# Nanobody side-chain swaps against a bacterial RidA family protein

The target is a bacterial RidA family protein: MGAQTQAVMRNIEVALKAVSAGWGDVVRRTIYTLHPTEFEVITAAIESVWGSQEHPAQTIIGVTGLAVSGLLIEIDVTAAVTRLVM

The starting binder is a nanobody, numbered sequentially along its chain: QVQLVESGGGLVQTGGSLRLSCAASGRTSKNFAIGWFRQAPGKEREFVSSILWSWNMLFYANSVKGRFTISRDNAKNTVYLQMNSLKAEDTAVYYCAAVDVSSSGILEPEDYDYWGQGTQVTVSS

Predicted starting complex, target first:
Amino acid sequence: MGAQTQAVMRNIEVALKAVSAGWGDVVRRTIYTLHPTEFEVITAAIESVWGSQEHPAQTIIGVTGLAVSGLLIEIDVTAAVTRLVM
Amino acid sequence: QVQLVESGGGLVQTGGSLRLSCAASGRTSKNFAIGWFRQAPGKEREFVSSILWSWNMLFYANSVKGRFTISRDNAKNTVYLQMNSLKAEDTAVYYCAAVDVSSSGILEPEDYDYWGQGTQVTVSS
């Protein structure tokens, strides 16, 4: 759980940087997981990448399966952006 | 090469709703973005919304946040823009655009390599 959650968060960070956005632009996280009761492991892994910054709105949803075999968690983010000067 | 076909534009009254569709075909990378831009008469093309396909990450201009919703249908390779609470200022030609995501961004028209023909959205009072 923890390692997959960190990998998902690092992939999100790569995507944000690729589009000149940051964690501060994220307004929502939606978490889909086979094991929602492992939320302490999930939260610690998210914080290890996100840092101590204020967290956005979040929902954790327990699911019976994910599209890829062996996948325990998926995290979707929504960002709101304003054209930045420079 | 990617080909984009927009549909769903039209005339609608203030407060109304429209759903735009962008059907994508052709070869895409895993790090592909599809987005919506709009251009009103005498104005530059402006960012509306985008989806980063592989990450399922959604981006909105602050001017449309809470009124517009971008979504996708993987089976149809189609992106939708649900436009609610439409205002006269939303009147524009709406363009679907696509790019292989790089470090250059997704918020500017020059960040995108592929463009649809555009669809007219007219919001009347």

All structures and outcomes here come from computation, and none has been measured in an experiment.

## G105→A

What happens if the binder's G105, in CDR3, becomes alanine? The design is a poorer predicted binder than the starting nanobody, which remains our baseline. Glycine only grazes A18 and V19 on a target helix, and with alanine the complex cannot be placed reliably. The loop may need glycine's backbone freedom, though the contacts alone cannot tell us.

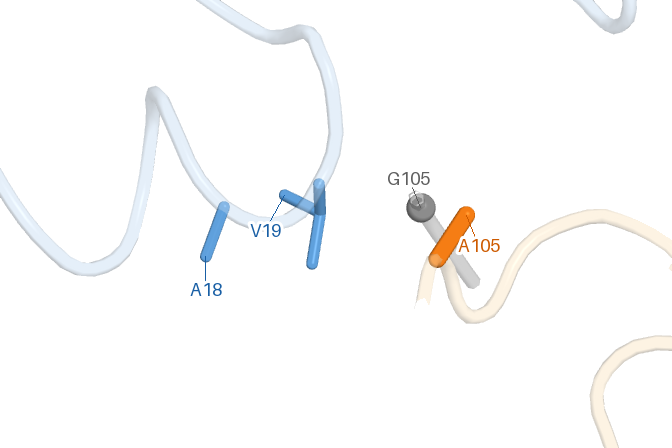
G105→A beside target A18 and V19, with the old side chain gray, the new one orange and the target's residues blue. Throughout, dashed lines are the polar contacts of just the one model drawn; the text counts only contacts that most of the models share.

## L52→K

How does lysine fare in place of the binder's L52, in CDR2? It is strongly disfavored by the calculation. Leucine rests against the target's V19, whereas the lysine design has no dependable binding geometry. A likely reason is that a charge beside this nonpolar helix surface would give up water without finding a partner.

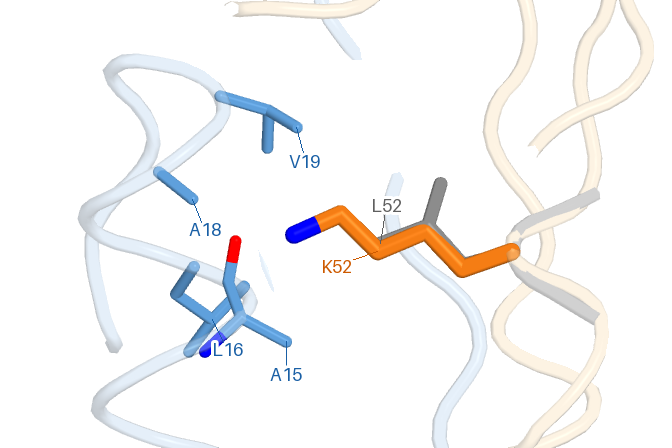
L52→K, overlaid on the earlier design's pose, with target A15, L16, A18 and V19.

## L58→M

What about methionine for the binder's L58, also in CDR2? Predicted affinity is essentially unchanged, and the baseline keeps leucine. The side-chain contact with the target's T78 disappears, but the backbone hydrogen bonds to V77 and A79 on the target's strand survive. This position seems to work mainly through its main chain, which either residue can supply.

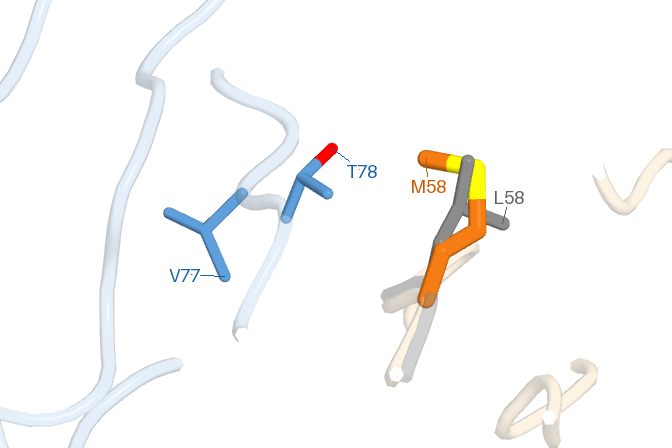
L58→M beside target V77 and T78.

## W55→F, L58→M and I106→W

Suppose the binder takes W55→F and L58→M in CDR2 together with I106→W in CDR3: what then? The combination is predicted to stabilize the complex, and it becomes the baseline.

On the target helix, W55 touched N11 and A15, while F55 touches N11 and I12. I106 reached only V19, but the broad ring of W106 covers A15, A18 and V19, whose small nonpolar side chains leave room for it. M58 keeps the backbone pairing and loses T78, as before. Elsewhere, binder N56 gains a backbone hydrogen bond with target V77, and binder L107 picks up target V19 as L52 lets go of it. Wider coverage of the helix is a plausible explanation, but this design cannot assign the credit to any one swap.

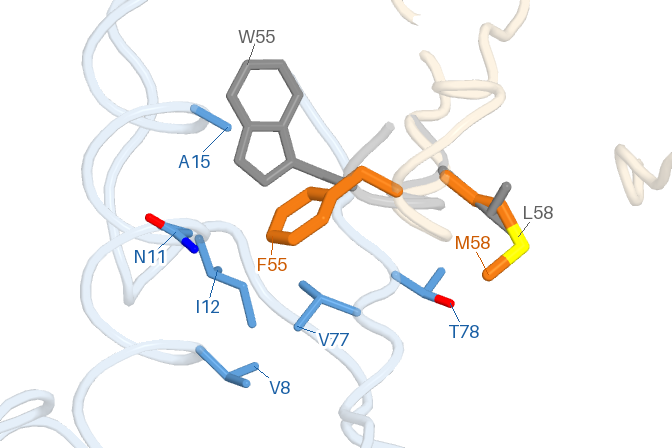
L58→M and W55→F with target V8, N11, I12, A15, V77 and T78.

## F55→L

What does leucine do in place of the binder's F55? The swap is expected to enhance affinity, so L55 is carried forward. Phenylalanine touched the target's N11 and I12, and leucine keeps only N11. Binder N56 also gives up its new backbone bond to target V77. These losses do not explain the gain, although a smaller nonpolar side chain may sit more comfortably against the helix.

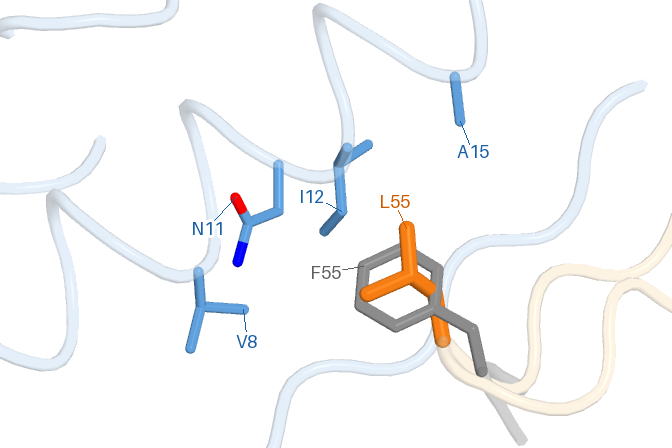
F55→L near target V8, N11, I12 and A15.

## F59→Y

How does the binder respond to a hydroxyl on F59, in CDR2? The tyrosine design is a far poorer predicted binder. Phenylalanine lies against L16 of the target's helix and A79 of its strand, and with tyrosine the model finds no trustworthy arrangement. In this nonpolar spot, the hydroxyl probably lacks both space and a hydrogen-bond partner.

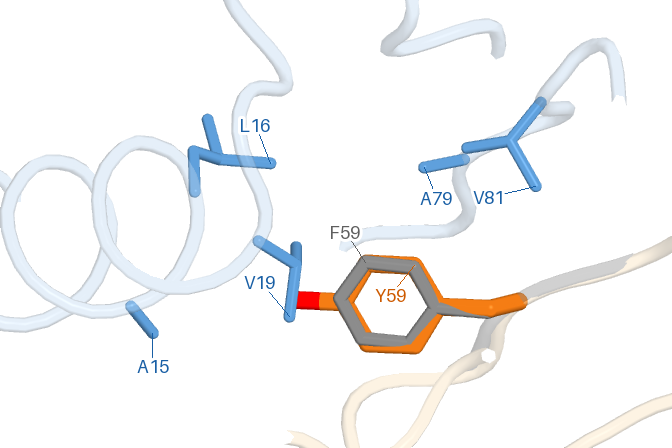
F59→Y, overlaid on the earlier design's pose, with target A15, L16, V19, A79 and V81.

## L55→Y

And tyrosine in place of the binder's L55? It is predicted to destabilize the complex markedly. Leucine leans on the target's N11, while tyrosine holds no consistent contact with the target. Bulk alone is an unlikely cause, since tryptophan and phenylalanine both made contact from here. A hydroxyl at the tip of a rigid ring may be the harder thing to accommodate.

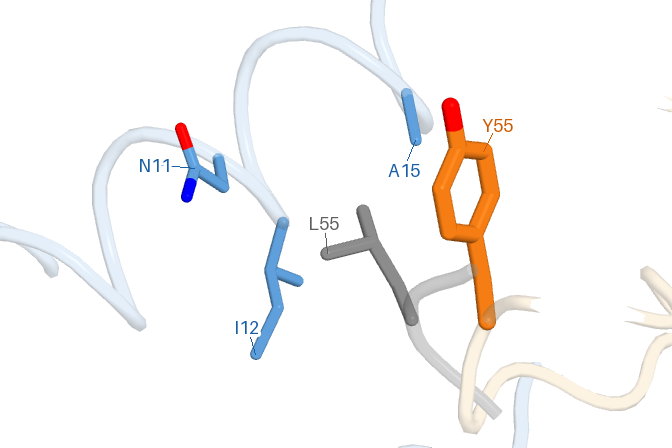
L55→Y near target N11, I12 and A15.

## W106→Q

What follows when the binder's W106 becomes glutamine? Expected affinity drops sharply. Tryptophan spreads over the target's A15, A18 and V19, and without it the binding mode becomes uncertain. A flexible, polar amide is presumably a poor cover for a patch made of methyl groups, which offer it nothing to hydrogen-bond with.

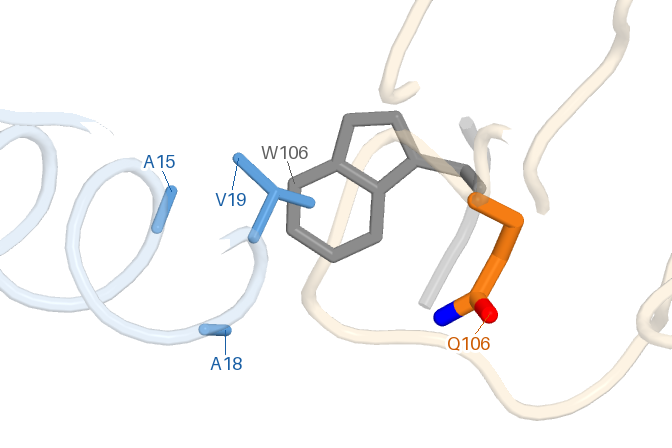
W106→Q beside target A15, A18 and V19.

## N56→I, M57→L and L107→D

What do we get from N56→I and M57→L in the binder's CDR2, combined with L107→D in CDR3? The calculation heavily disfavors this design.

In the baseline, N56 hydrogen-bonds to the target's D76, M57 nestles among I12, A15, L16 and V77, and L107 touches V19 and V81. The new design cannot be positioned with any assurance. Each swap is open to suspicion: isoleucine has no side-chain hydrogen-bond donor, leucine has less reach than methionine, and aspartate brings a charge to nonpolar neighbors. Because they arrive together, we cannot say which does the damage.

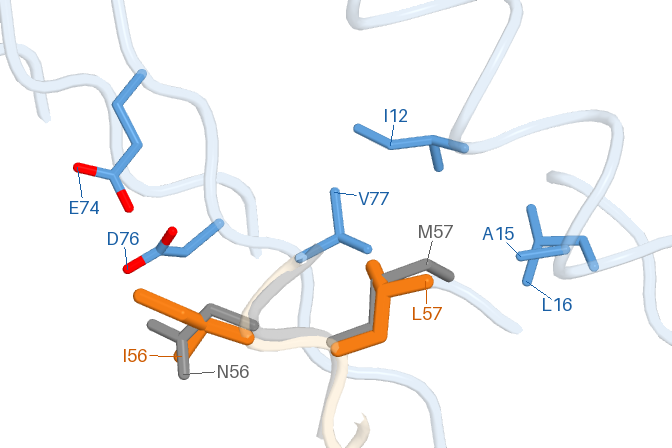
M57→L and N56→I, overlaid on the earlier design's pose, with target I12, A15, L16, E74, D76 and V77.

## E108→D

What is the effect of shortening the binder's E108, in CDR3, to aspartate? This swap is favored by the calculation, and D108 joins the baseline. Either acid forms a salt bridge with R83 in a target loop, so the contacts do not account for the difference. Perhaps the shorter side chain sacrifices less freedom in making the same ion pair.

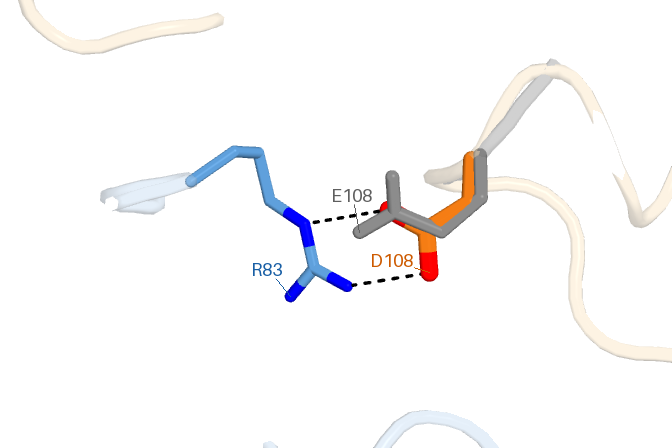
E108→D beside target R83.

## M57→V

How does valine compare with the binder's M57? It is expected to reduce affinity. Methionine reaches the target's I12, A15, L16 and V77, spanning helix and strand, while valine retains only I12. Its neighbors gain contacts: binder L55 meets target I12, and binder N56 hydrogen-bonds to target E74 and the backbone of V77. These apparently do not make up for leaving a hydrophobic hollow underfilled.

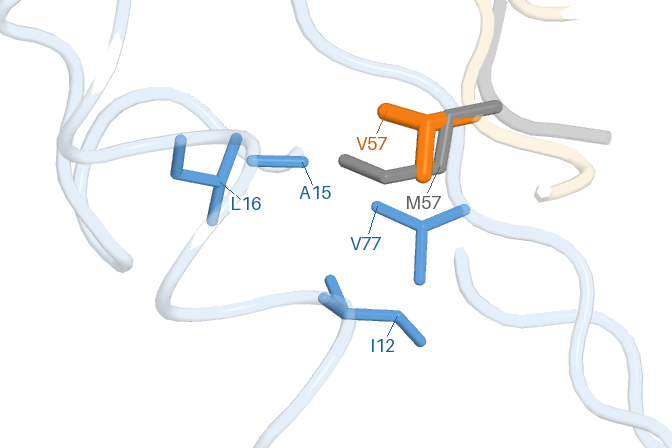
M57→V with target I12, A15, L16 and V77.

## G105→E

What if the binder's G105 becomes glutamate? The result is a poorer predicted binder. Glycine merely brushes the target's V19, whereas glutamate lies against both A18 and V19. The added contact brings a carboxylate near a nonpolar surface, which may be costly. Yet uncharged alanine was also disfavored, so the loss of glycine itself is the simpler explanation.

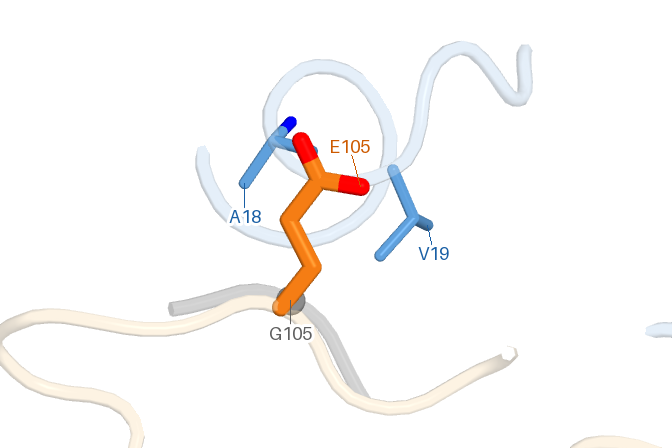
G105→E beside target A18 and V19.

## W106→I

What happens when the binder's W106 returns to its original isoleucine? The calculation predicts a large destabilization of the complex. Tryptophan's coverage of the target's A15, A18 and V19 gives way to an ill-defined binding mode. Isoleucine did contact V19 in the starting nanobody, so its effect seems to depend on the surrounding residues. Taken with glutamine, this suggests that the baseline relies on a side chain that is broad as well as hydrophobic.

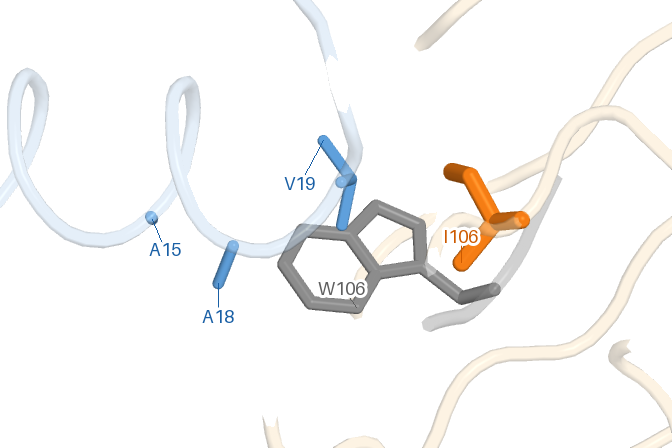
W106→I beside target A15, A18 and V19.

## D108→S

What does serine do in place of the binder's D108? The calculation disfavors it. Aspartate pairs with the target's R83, while serine makes no lasting contact with the target. A short, neutral hydroxyl seems unable to replace the attraction between opposite charges.

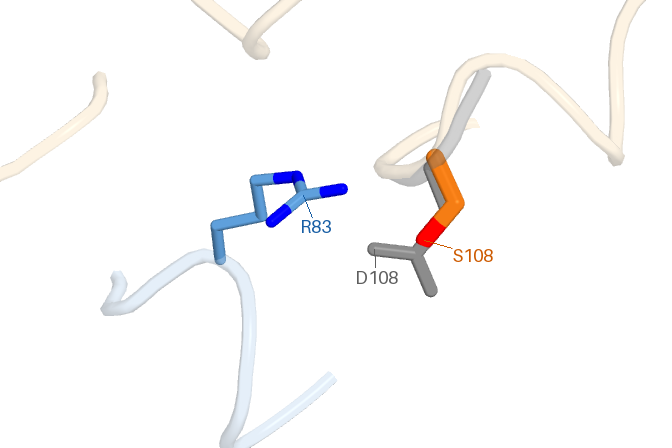
D108→S near target R83.

## D108→Y

And tyrosine for the binder's D108? This design is expected to reduce affinity greatly. Tyrosine trades the salt bridge for close contact with the target's R83 and a hydrogen bond to the backbone of target L84. Meanwhile, binder F47 and L107 lose the contacts they have with R83 in the baseline. The ring may disturb the arginine's seating as well as removing its charged partner, which could explain why it fares worse than serine.

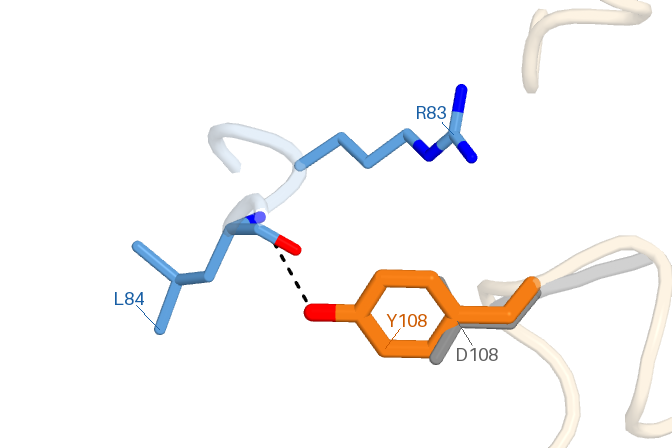
D108→Y with target R83 and L84.

## G105→D

How does aspartate fare at the binder's G105? It is predicted to destabilize the complex. Where glycine only skimmed the target's V19, aspartate presses against it and forms a salt bridge with target R83. Binder F59 also gains contact with V19, but D108 loses its own bridge to R83, and F47 loses touch with that arginine. The salt bridge has therefore only moved, and the loop has again given up its glycine, seemingly the common cost at this position.

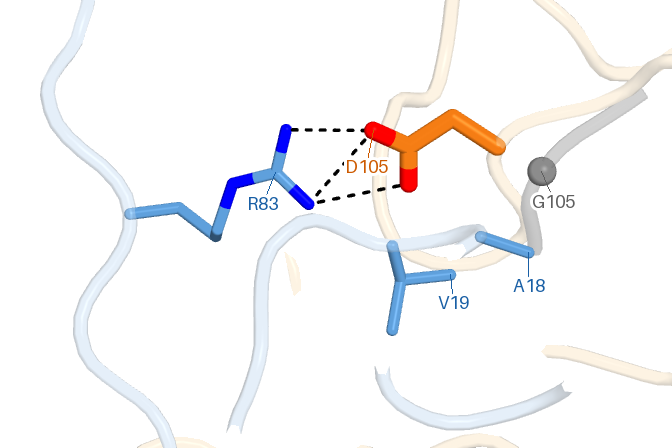
G105→D with target A18, V19 and R83.

## L55→D

What about aspartate for the binder's L55? Predicted binding is much weaker. Leucine's contact with the target's N11 gives way to a complex the model cannot settle. Although N11 is polar, nonpolar I12 and A15 lie close by, and a short, charged side chain probably pays heavily for shedding water there.

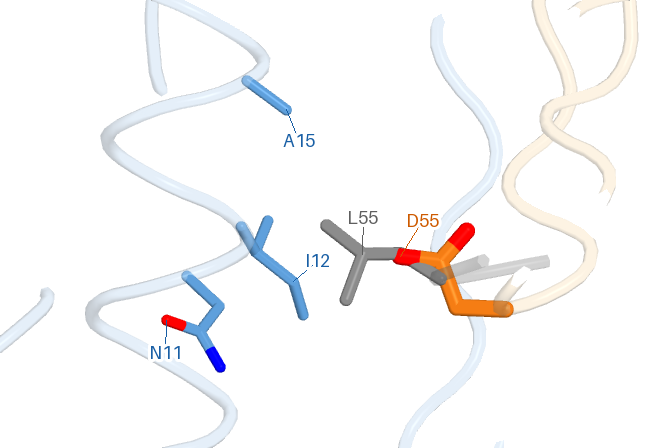
L55→D, overlaid on the earlier design's pose, with target N11, I12 and A15.

## The resulting nanobody

The best design overall carries W55→L, L58→M, I106→W and E108→D. It is a far better predicted binder than the starting nanobody, though confidence in its modelled interface is only moderate.

Its sequence is: QVQLVESGGGLVQTGGSLRLSCAASGRTSKNFAIGWFRQAPGKEREFVSSILWSLNMMFYANSVKGRFTISRDNAKNTVYLQMNSLKAEDTAVYYCAAVDVSSSGWLDPEDYDYWGQGTQVTVSS

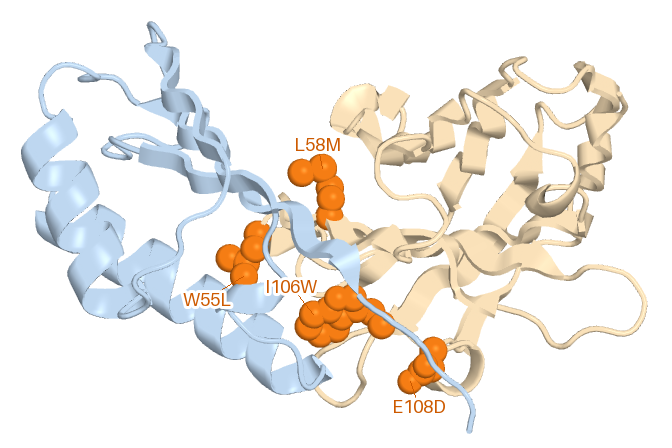
The whole final complex, with the target pale blue, the binder pale orange and the side chains that differ from the start as orange spheres.

## What this target wants from a binder

The predictions favor a binder that pairs its backbone with the target's strand and covers the neighboring helix with nonpolar side chains. Binder M58, Y60 and N62 supply the backbone bonds to target V77, A79 and V81, and leucine serves about as well as methionine at 58. Binder N56 and N62 add hydrogen bonds to target D76 and T82, though neither is tested alone.

Between helix and strand, the calculation prefers the long methionine at binder position 57 and a hydroxyl-free phenylalanine at 59. Along the helix, it favors a compact leucine at 55 and a broad tryptophan at 106, with glycine beside it at 105. Binder F47 and L107 lie against target V81 and R83, and that arginine is best met by an acid at binder position 108, preferably aspartate.

The predictions argue against charged or polar replacements facing the helix, tyrosine at binder positions 55, 59 or 108, shrinking M57 or W106, giving G105 a side chain, and removing the charge at 108. They also caution against judging a swap by added contacts, since shape and chemical fit appear to matter more here.